# A nanobody against a bacterial YCII-related domain-containing protein

Target sequence: MRYCLLLTAPEPAAGEISEEEMTSFQQAYQSYAASLEAAGVLRSADVLHPSSATTTVSMRTGSLQVQDGPFADTKEALAGVFVIDVADLDAALAWAEQCPGAQYGTIEIRPTAAAFLDGAWVR

Starting nanobody, numbered sequentially along the chain: QVQLVESGGGLVRTGGSLRLSCAASGSISRGSFTKWYRQAPGLQREWIATILGPDFAIYASSVEGRFTGSRENEETVYLYLNNLEPEDTAVYYCEVRDPLRRESYWGQGTQVTVSS

All structures and changes in binding described here are computed predictions, and none has been confirmed by measurement.

## The CDR2 and CDR3 contacts

The first mutant changes the binder's Phe56 to Tyr in CDR2, where the ring lies against the target's Phe25, Ala28, Pro100, Gln103 and Tyr104. It is predicted to bind about as well as the starting design. Tyrosine keeps only the contacts with Pro100 and Gln103, so the contacts alone do not explain the tolerance. The starting design stays.

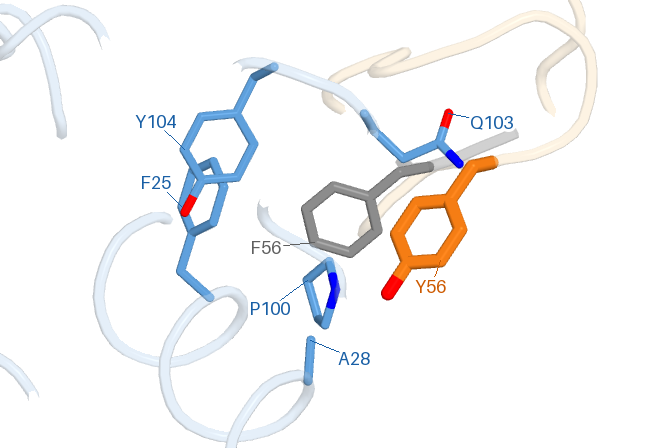
Phe56 to Tyr beside target Phe25, Ala28, Pro100, Gln103 and Tyr104, with the old side chain gray, the new one orange and target residues blue. These views use one predicted model apiece and draw its polar contacts as dashes; the text follows the consensus of the predictions, so the two can differ.

In CDR3, Arg97 to Lys alters a residue that forms a salt bridge with the target's Glu16. The mutation spares predicted affinity. Lysine, also long and positive, makes the same bridge, and arginine is retained.

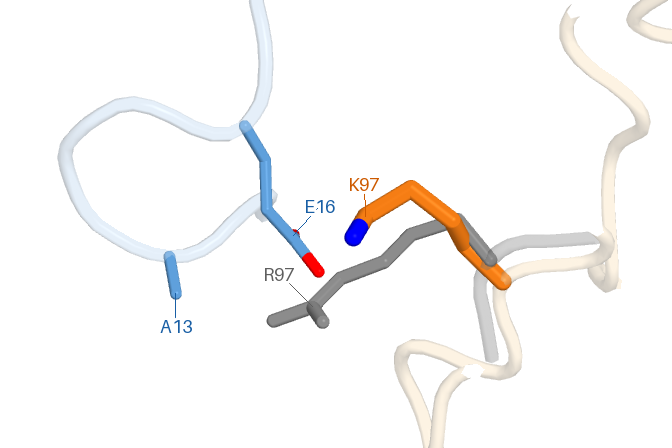
Arg97 to Lys, with target Ala13 and Glu16.

Gly53 to Leu adds a side chain where CDR2 only grazes the target's Gln103. Judged against the starting design, the mutant's modelled hold is looser. No reliable bound arrangement emerges, so the cause is uncertain; the loop may lack room or need glycine's backbone freedom.

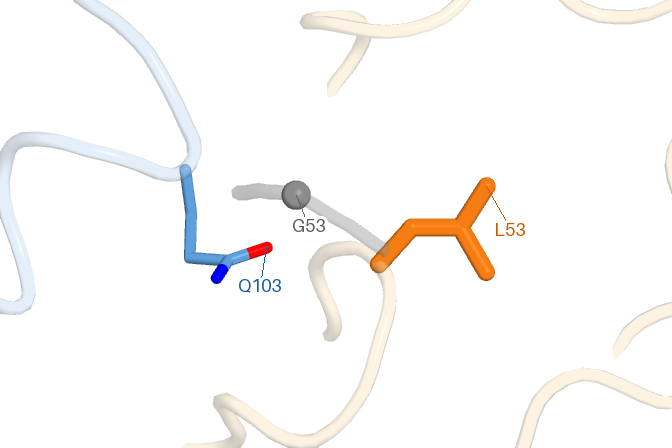
Gly53 to Leu, with target Gln103.

Pro99 to Leu replaces a CDR3 residue resting on the target's Pro10. This mutant is predicted to bind better. Leucine reaches Pro12 as well as Pro10, while the binder's Phe33 gains contact with target Ile17 and its Arg102 forms a salt bridge with target Glu16. A longer nonpolar side chain probably covers this proline-bearing loop more fully. The mutant becomes the best design so far.

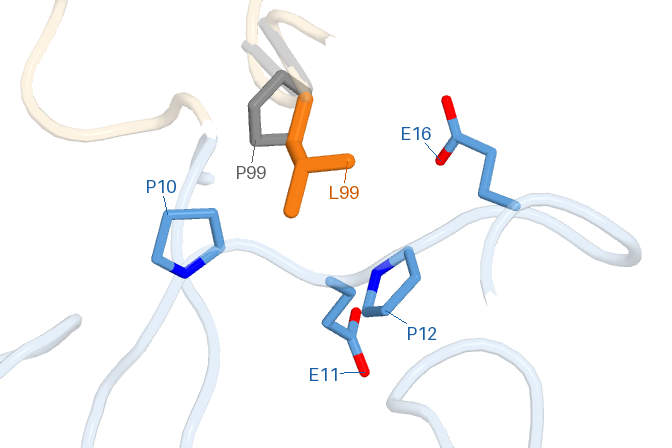
Pro99 to Leu, with target Pro10, Glu11, Pro12 and Glu16.

## The target's helices and adjoining loops

The next mutant combines Gly31 to Ser with Phe56 to Leu. Gly31, in CDR1, brushes the target's Pro10, while Phe56 lies on the helical patch around target Phe25 and Tyr104. Together the mutations compromise predicted affinity. Ser31 remains peripheral, and Leu56 touches only Pro100 and Gln103. Loss of the aromatic ring is a plausible cause, but the two effects cannot be separated.

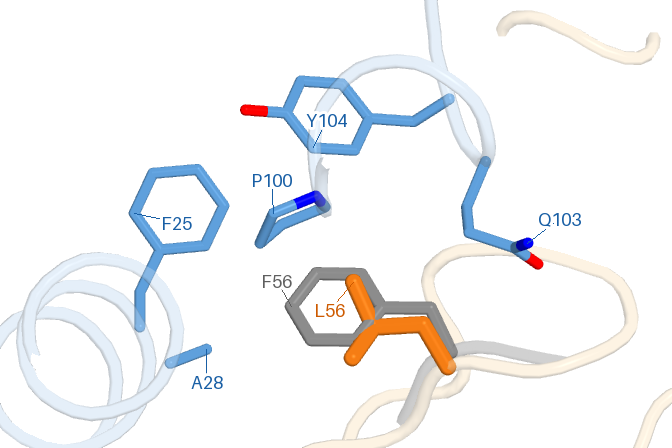
Phe56 to Leu, with target Phe25, Ala28, Pro100, Gln103 and Tyr104.

Ile58 to Asn puts a polar amide where CDR2 packs against the target's Glu21, Ser24 and Phe25. Against the best design so far, the computed hold is far looser. Asparagine hydrogen-bonds to Ser24 and Gln27 but leaves Glu21 and Phe25, and the nanobody shifts, breaking the bond from its Lys35 to the backbone of target Glu16. The new polar contacts apparently cannot replace the nonpolar fit.

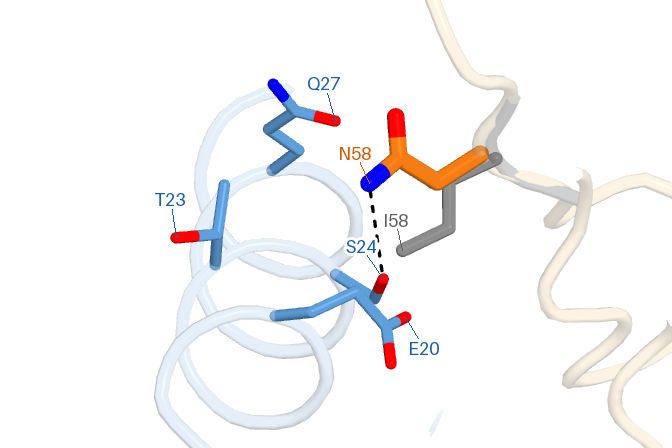
Ile58 to Asn, with the old binder laid onto the new pose and target Glu20, Thr23, Ser24 and Gln27 drawn.

Leu99 to Tyr enlarges the residue covering the target's Pro10 and Pro12. The mutant is predicted to bind worse. The ring meets Pro12, Glu16 and Ile17 but abandons Pro10, and the binder's Phe33 moves from target Ile17 to Tyr104. Tyrosine may be bulky enough to displace its neighbors, and Leu99 stays.

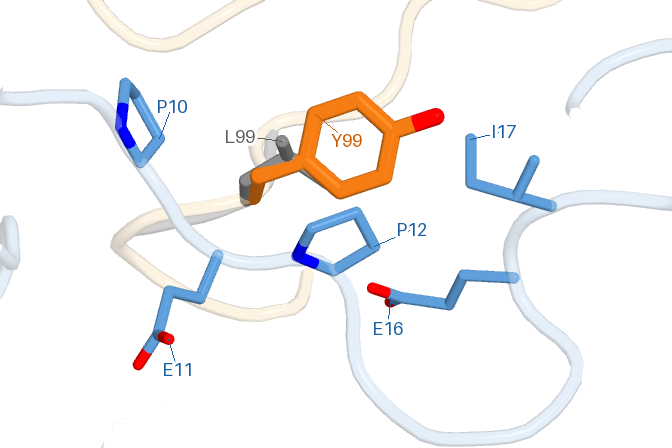
Leu99 to Tyr, with target Pro10, Glu11, Pro12, Glu16 and Ile17.

Thr50 to Ile removes a CDR2 hydroxyl that hydrogen-bonds to the target's Glu21. The mutation severely compromises predicted affinity. The complex cannot be modelled with confidence, but a larger, nonpolar group would be expected to crowd the carboxylate while depriving it of a partner.

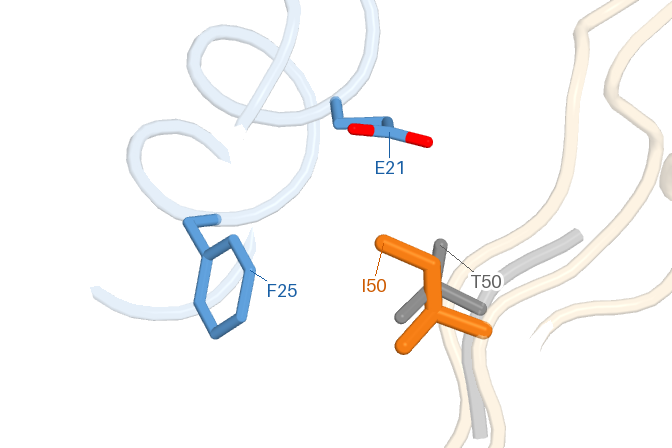
Thr50 to Ile, with target Glu21 and Phe25.

Leu100 to Ile moves the branch point of a CDR3 side chain lying against the target's Pro10 and Lys75. The modelled hold is neither firmer nor looser than that of the best design so far. Isoleucine keeps both contacts, suggesting that either nonpolar shape serves. Leu100 is retained.

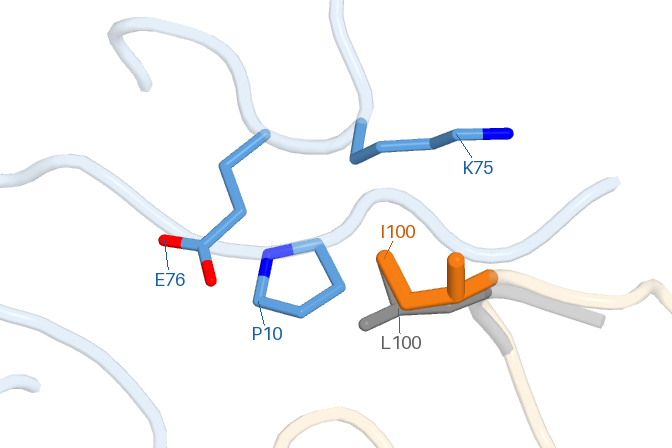
Leu100 to Ile, with target Pro10, Lys75 and Glu76.

In CDR1, Phe33 to Trp enlarges a ring that touches the target's Ile17. The mutant is predicted to bind better. Tryptophan keeps Ile17 and adds Pro12, so its broader face probably buries more of the nonpolar loop that the binder's Leu99 also covers. This is now the best design so far, carrying Trp33 and Leu99.

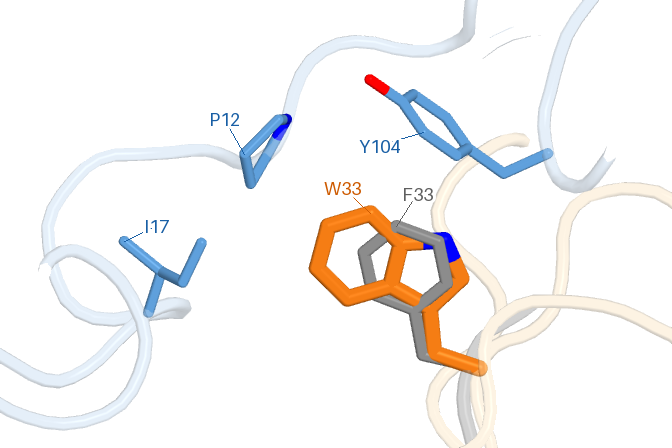
Phe33 to Trp, with target Pro12, Ile17 and Tyr104.

## CDR2 and the target's glutamates

Tyr59 to Phe removes the hydroxyl from a CDR2 residue that only skims the target's Ser24. The mutation leaves predicted affinity about the same. Phenylalanine is equally peripheral, which suggests that the hydroxyl contributes little, and the change is not adopted.

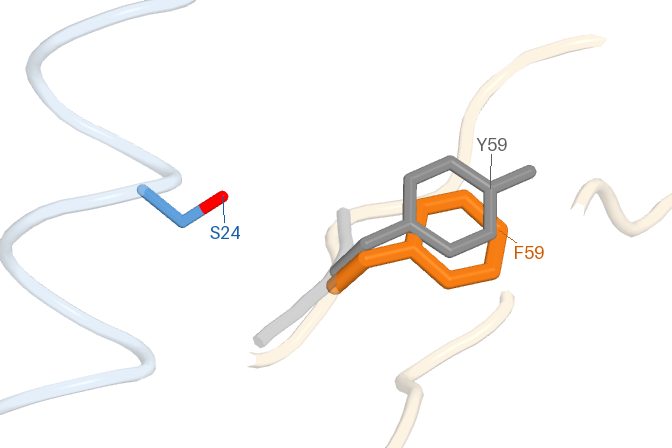
Tyr59 to Phe, with target Ser24.

Thr50 to Tyr places a phenol at the position that hydrogen-bonds to the target's Glu21. Compared with the best design so far, the predicted hold is far looser. No dependable pose results. Tyrosine has a hydroxyl, but carries it much farther from the backbone, on a ring that probably does not fit.

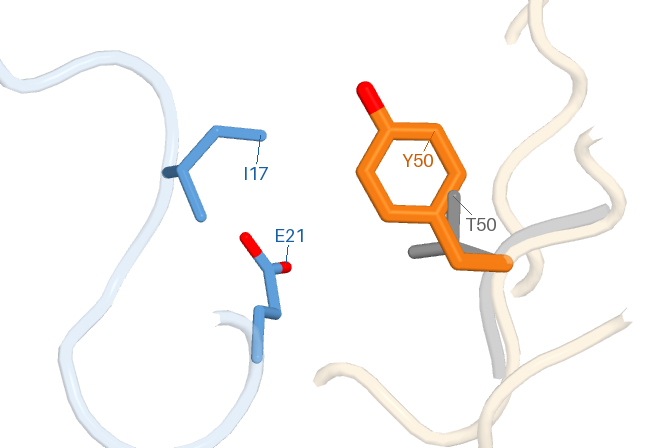
Thr50 to Tyr, with target Ile17 and Glu21.

Asp55 to Asn neutralizes a CDR2 residue whose backbone hydrogen-bonds to the target's Gln103. The mutant is expected to bind about as well. The bond persists, as befits an interaction that does not use the side chain's charge. Asp55 stays.

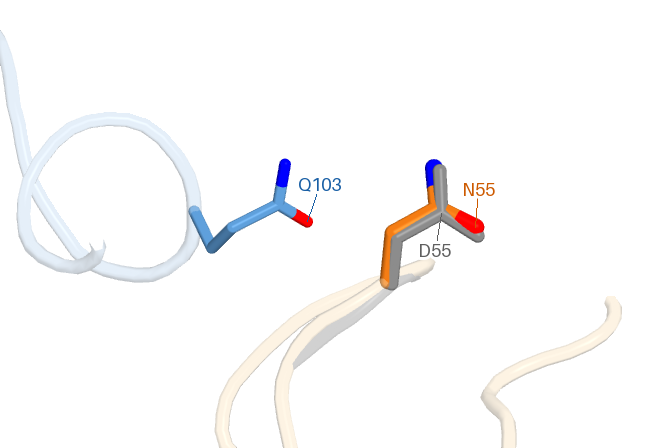
Asp55 to Asn, with target Gln103.

Leu52 to Val and Arg97 to Ile are made together. Leu52 lies against the target's Phe25 and Tyr104, and Arg97 pairs with its Glu16. The combination compromises predicted affinity. Valine keeps both aromatic neighbors, while isoleucine touches Glu16 without a salt bridge. Either the lost charge or the reduced bulk could matter, and this mutant cannot tell them apart.

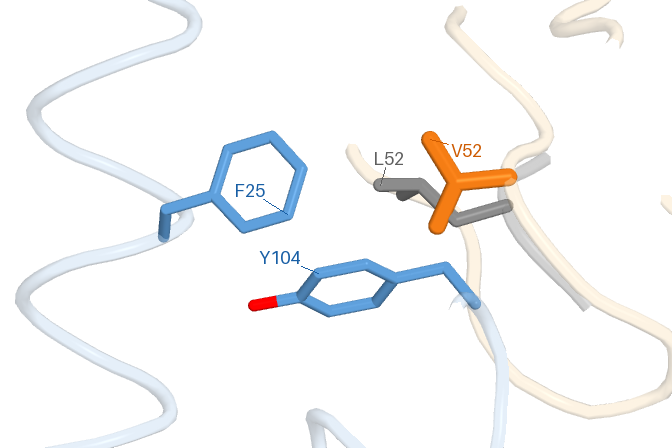
Leu52 to Val, with target Phe25 and Tyr104.

Thr50 to Phe exchanges the hydroxyl bonded to the target's Glu21 for a nonpolar ring. Measured against the best design so far only in the model, the hold is far looser. The ring meets Ile17 and Glu21, and the binder's Trp47 now hydrogen-bonds to Glu21, but its Ile58 loses target Phe25. All three replacements suggest that position 50 needs a small hydrogen-bonding side chain, although size and polarity are not tested separately.

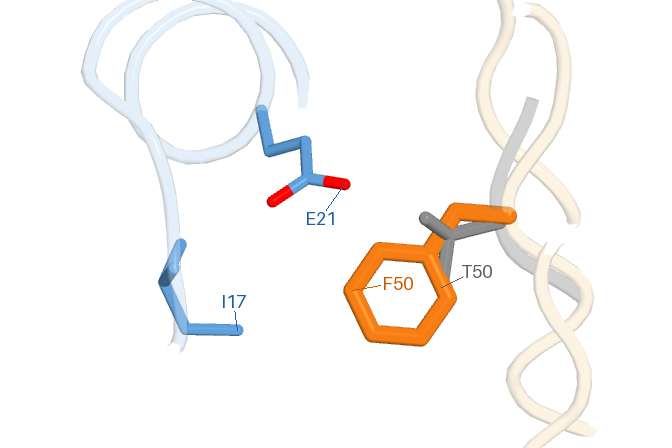
Thr50 to Phe, with target Ile17 and Glu21.

## The Phe25 patch and its surroundings

Leu52 to Val is next paired with Tyr59 to Pro, changing a residue against the target's Phe25 and Tyr104 and another at the edge of its Ser24. The mutant is predicted to bind better. Val52 keeps the same partners, and Pro59 only brushes target Glu20. New hydrogen bonds join the binder's Phe56 backbone to target Gln103 and its Ser61 to target Glu20. Proline may restrain the backbone favorably, but this comparison credits only the pair. Both mutations join the best design so far.

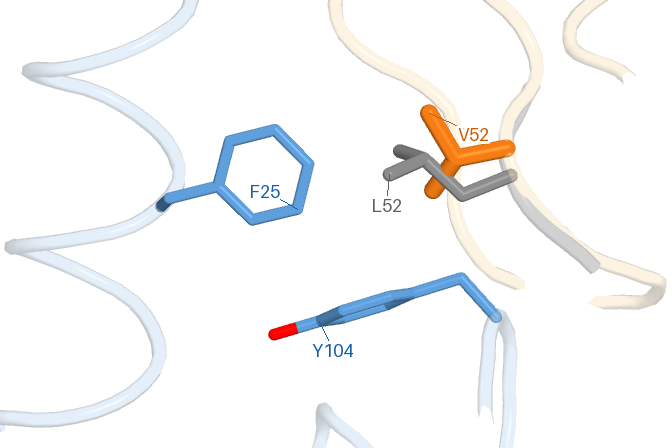
Leu52 to Val, with target Phe25 and Tyr104.

Phe56 to Ile replaces the ring that now contacts the target's Phe25, Ala28, Gln103 and Tyr104. The mutation sharply compromises predicted affinity. Isoleucine touches only Pro100 and Gln103, and the backbone bond to Gln103 disappears. Tyrosine was tolerated with the same reduced contacts, so a flat aromatic shape may matter more than the particular neighbors touched.

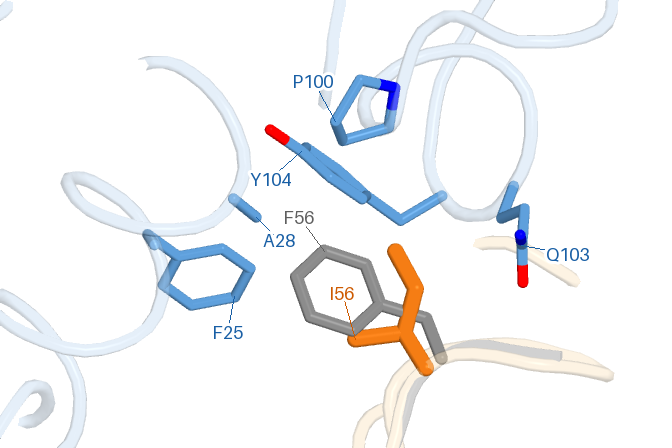
Phe56 to Ile, with target Phe25, Ala28, Pro100, Gln103 and Tyr104.

Ile58 to Val trims one carbon from the side chain spanning the target's Glu21, Ser24 and Phe25. Judged against the best design so far, the modelled hold is far looser. Valine keeps Ser24 and Phe25 but no longer reaches Glu21, and the binder's Phe56 loses its backbone bond to target Gln103. Taken with the asparagine mutant, this suggests that isoleucine's length matters along with its nonpolar character.

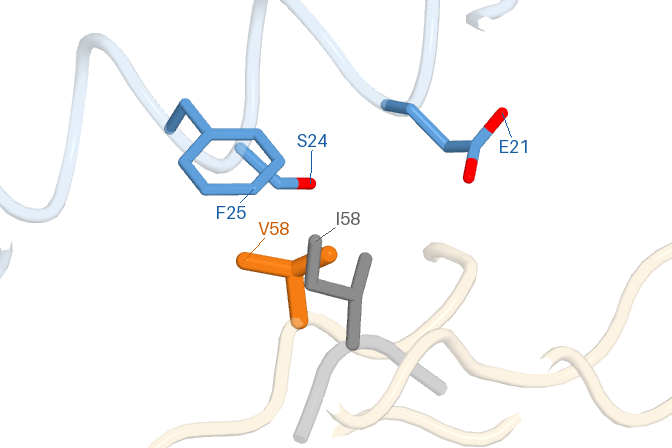
Ile58 to Val, with target Glu21, Ser24 and Phe25.

Arg97 to Ile, now made alone, changes the salt-bridge partner of the target's Glu16. The mutant is predicted to bind about as well, and Arg97 stays. Isoleucine still touches Glu16, and the bridge seems dispensable here, perhaps because the binder's Arg102 also pairs with that glutamate. This mutant differs from the earlier Val52 and Ile97 mutant only by Pro59 and fares better, which points to a benefit from the proline.

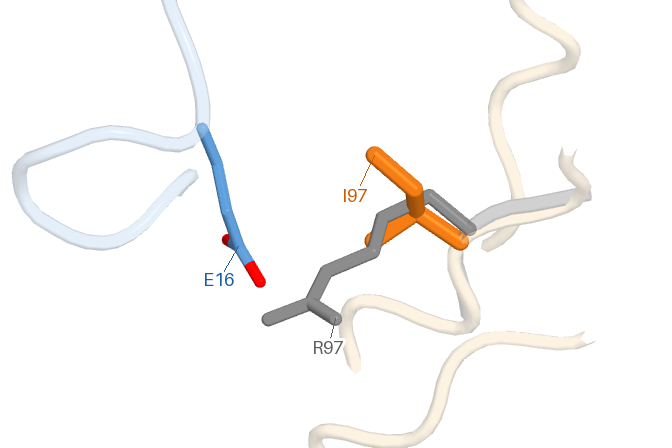
Arg97 to Ile, with target Glu16.

## The complete interface

The best design overall carries Phe33 to Trp, Leu52 to Val, Tyr59 to Pro and Pro99 to Leu. It is predicted to bind far better than the starting nanobody, with a confidently modelled interface.

Final sequence: QVQLVESGGGLVRTGGSLRLSCAASGSISRGSWTKWYRQAPGLQREWIATIVGPDFAIPASSVEGRFTGSRENEETVYLYLNNLEPEDTAVYYCEVRDLLRRESYWGQGTQVTVSS

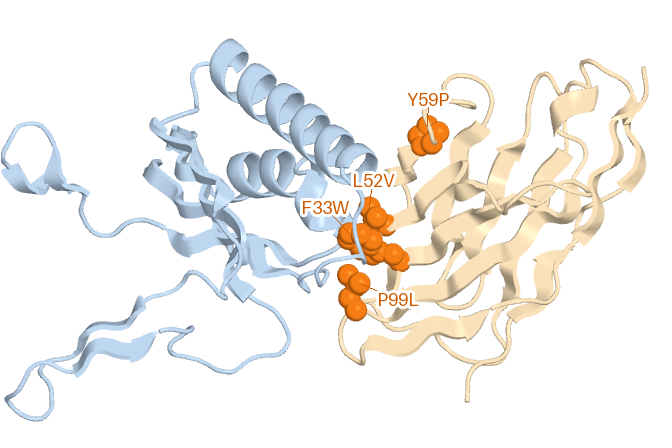
The final complex, with the target pale blue, the binder pale orange and side chains that differ from the start as orange spheres.

On the target's helices, the predictions favor a closely fitted CDR2: small, hydrogen-bonding threonine at binder position 50 for target Glu21, isoleucine at 58 across target Glu21, Ser24 and Phe25, and an aromatic ring at 56 by target Gln103 and Tyr104. Val52 with Pro59 suits this arrangement. The binder's Lys35, Trp47 and Ser61 also engage target Glu20 or Glu21, but their importance is untested.

On the target loop bearing Pro10, Pro12 and Ile17, the predictions favor nonpolar coverage from tryptophan at binder position 33 and leucine at 99. They allow more freedom at binder positions 55, 97 and 100. They disfavor larger side chains at 50, shorter or polar ones at 58, aliphatic ones at 56, leucine at 53 and tyrosine at 99.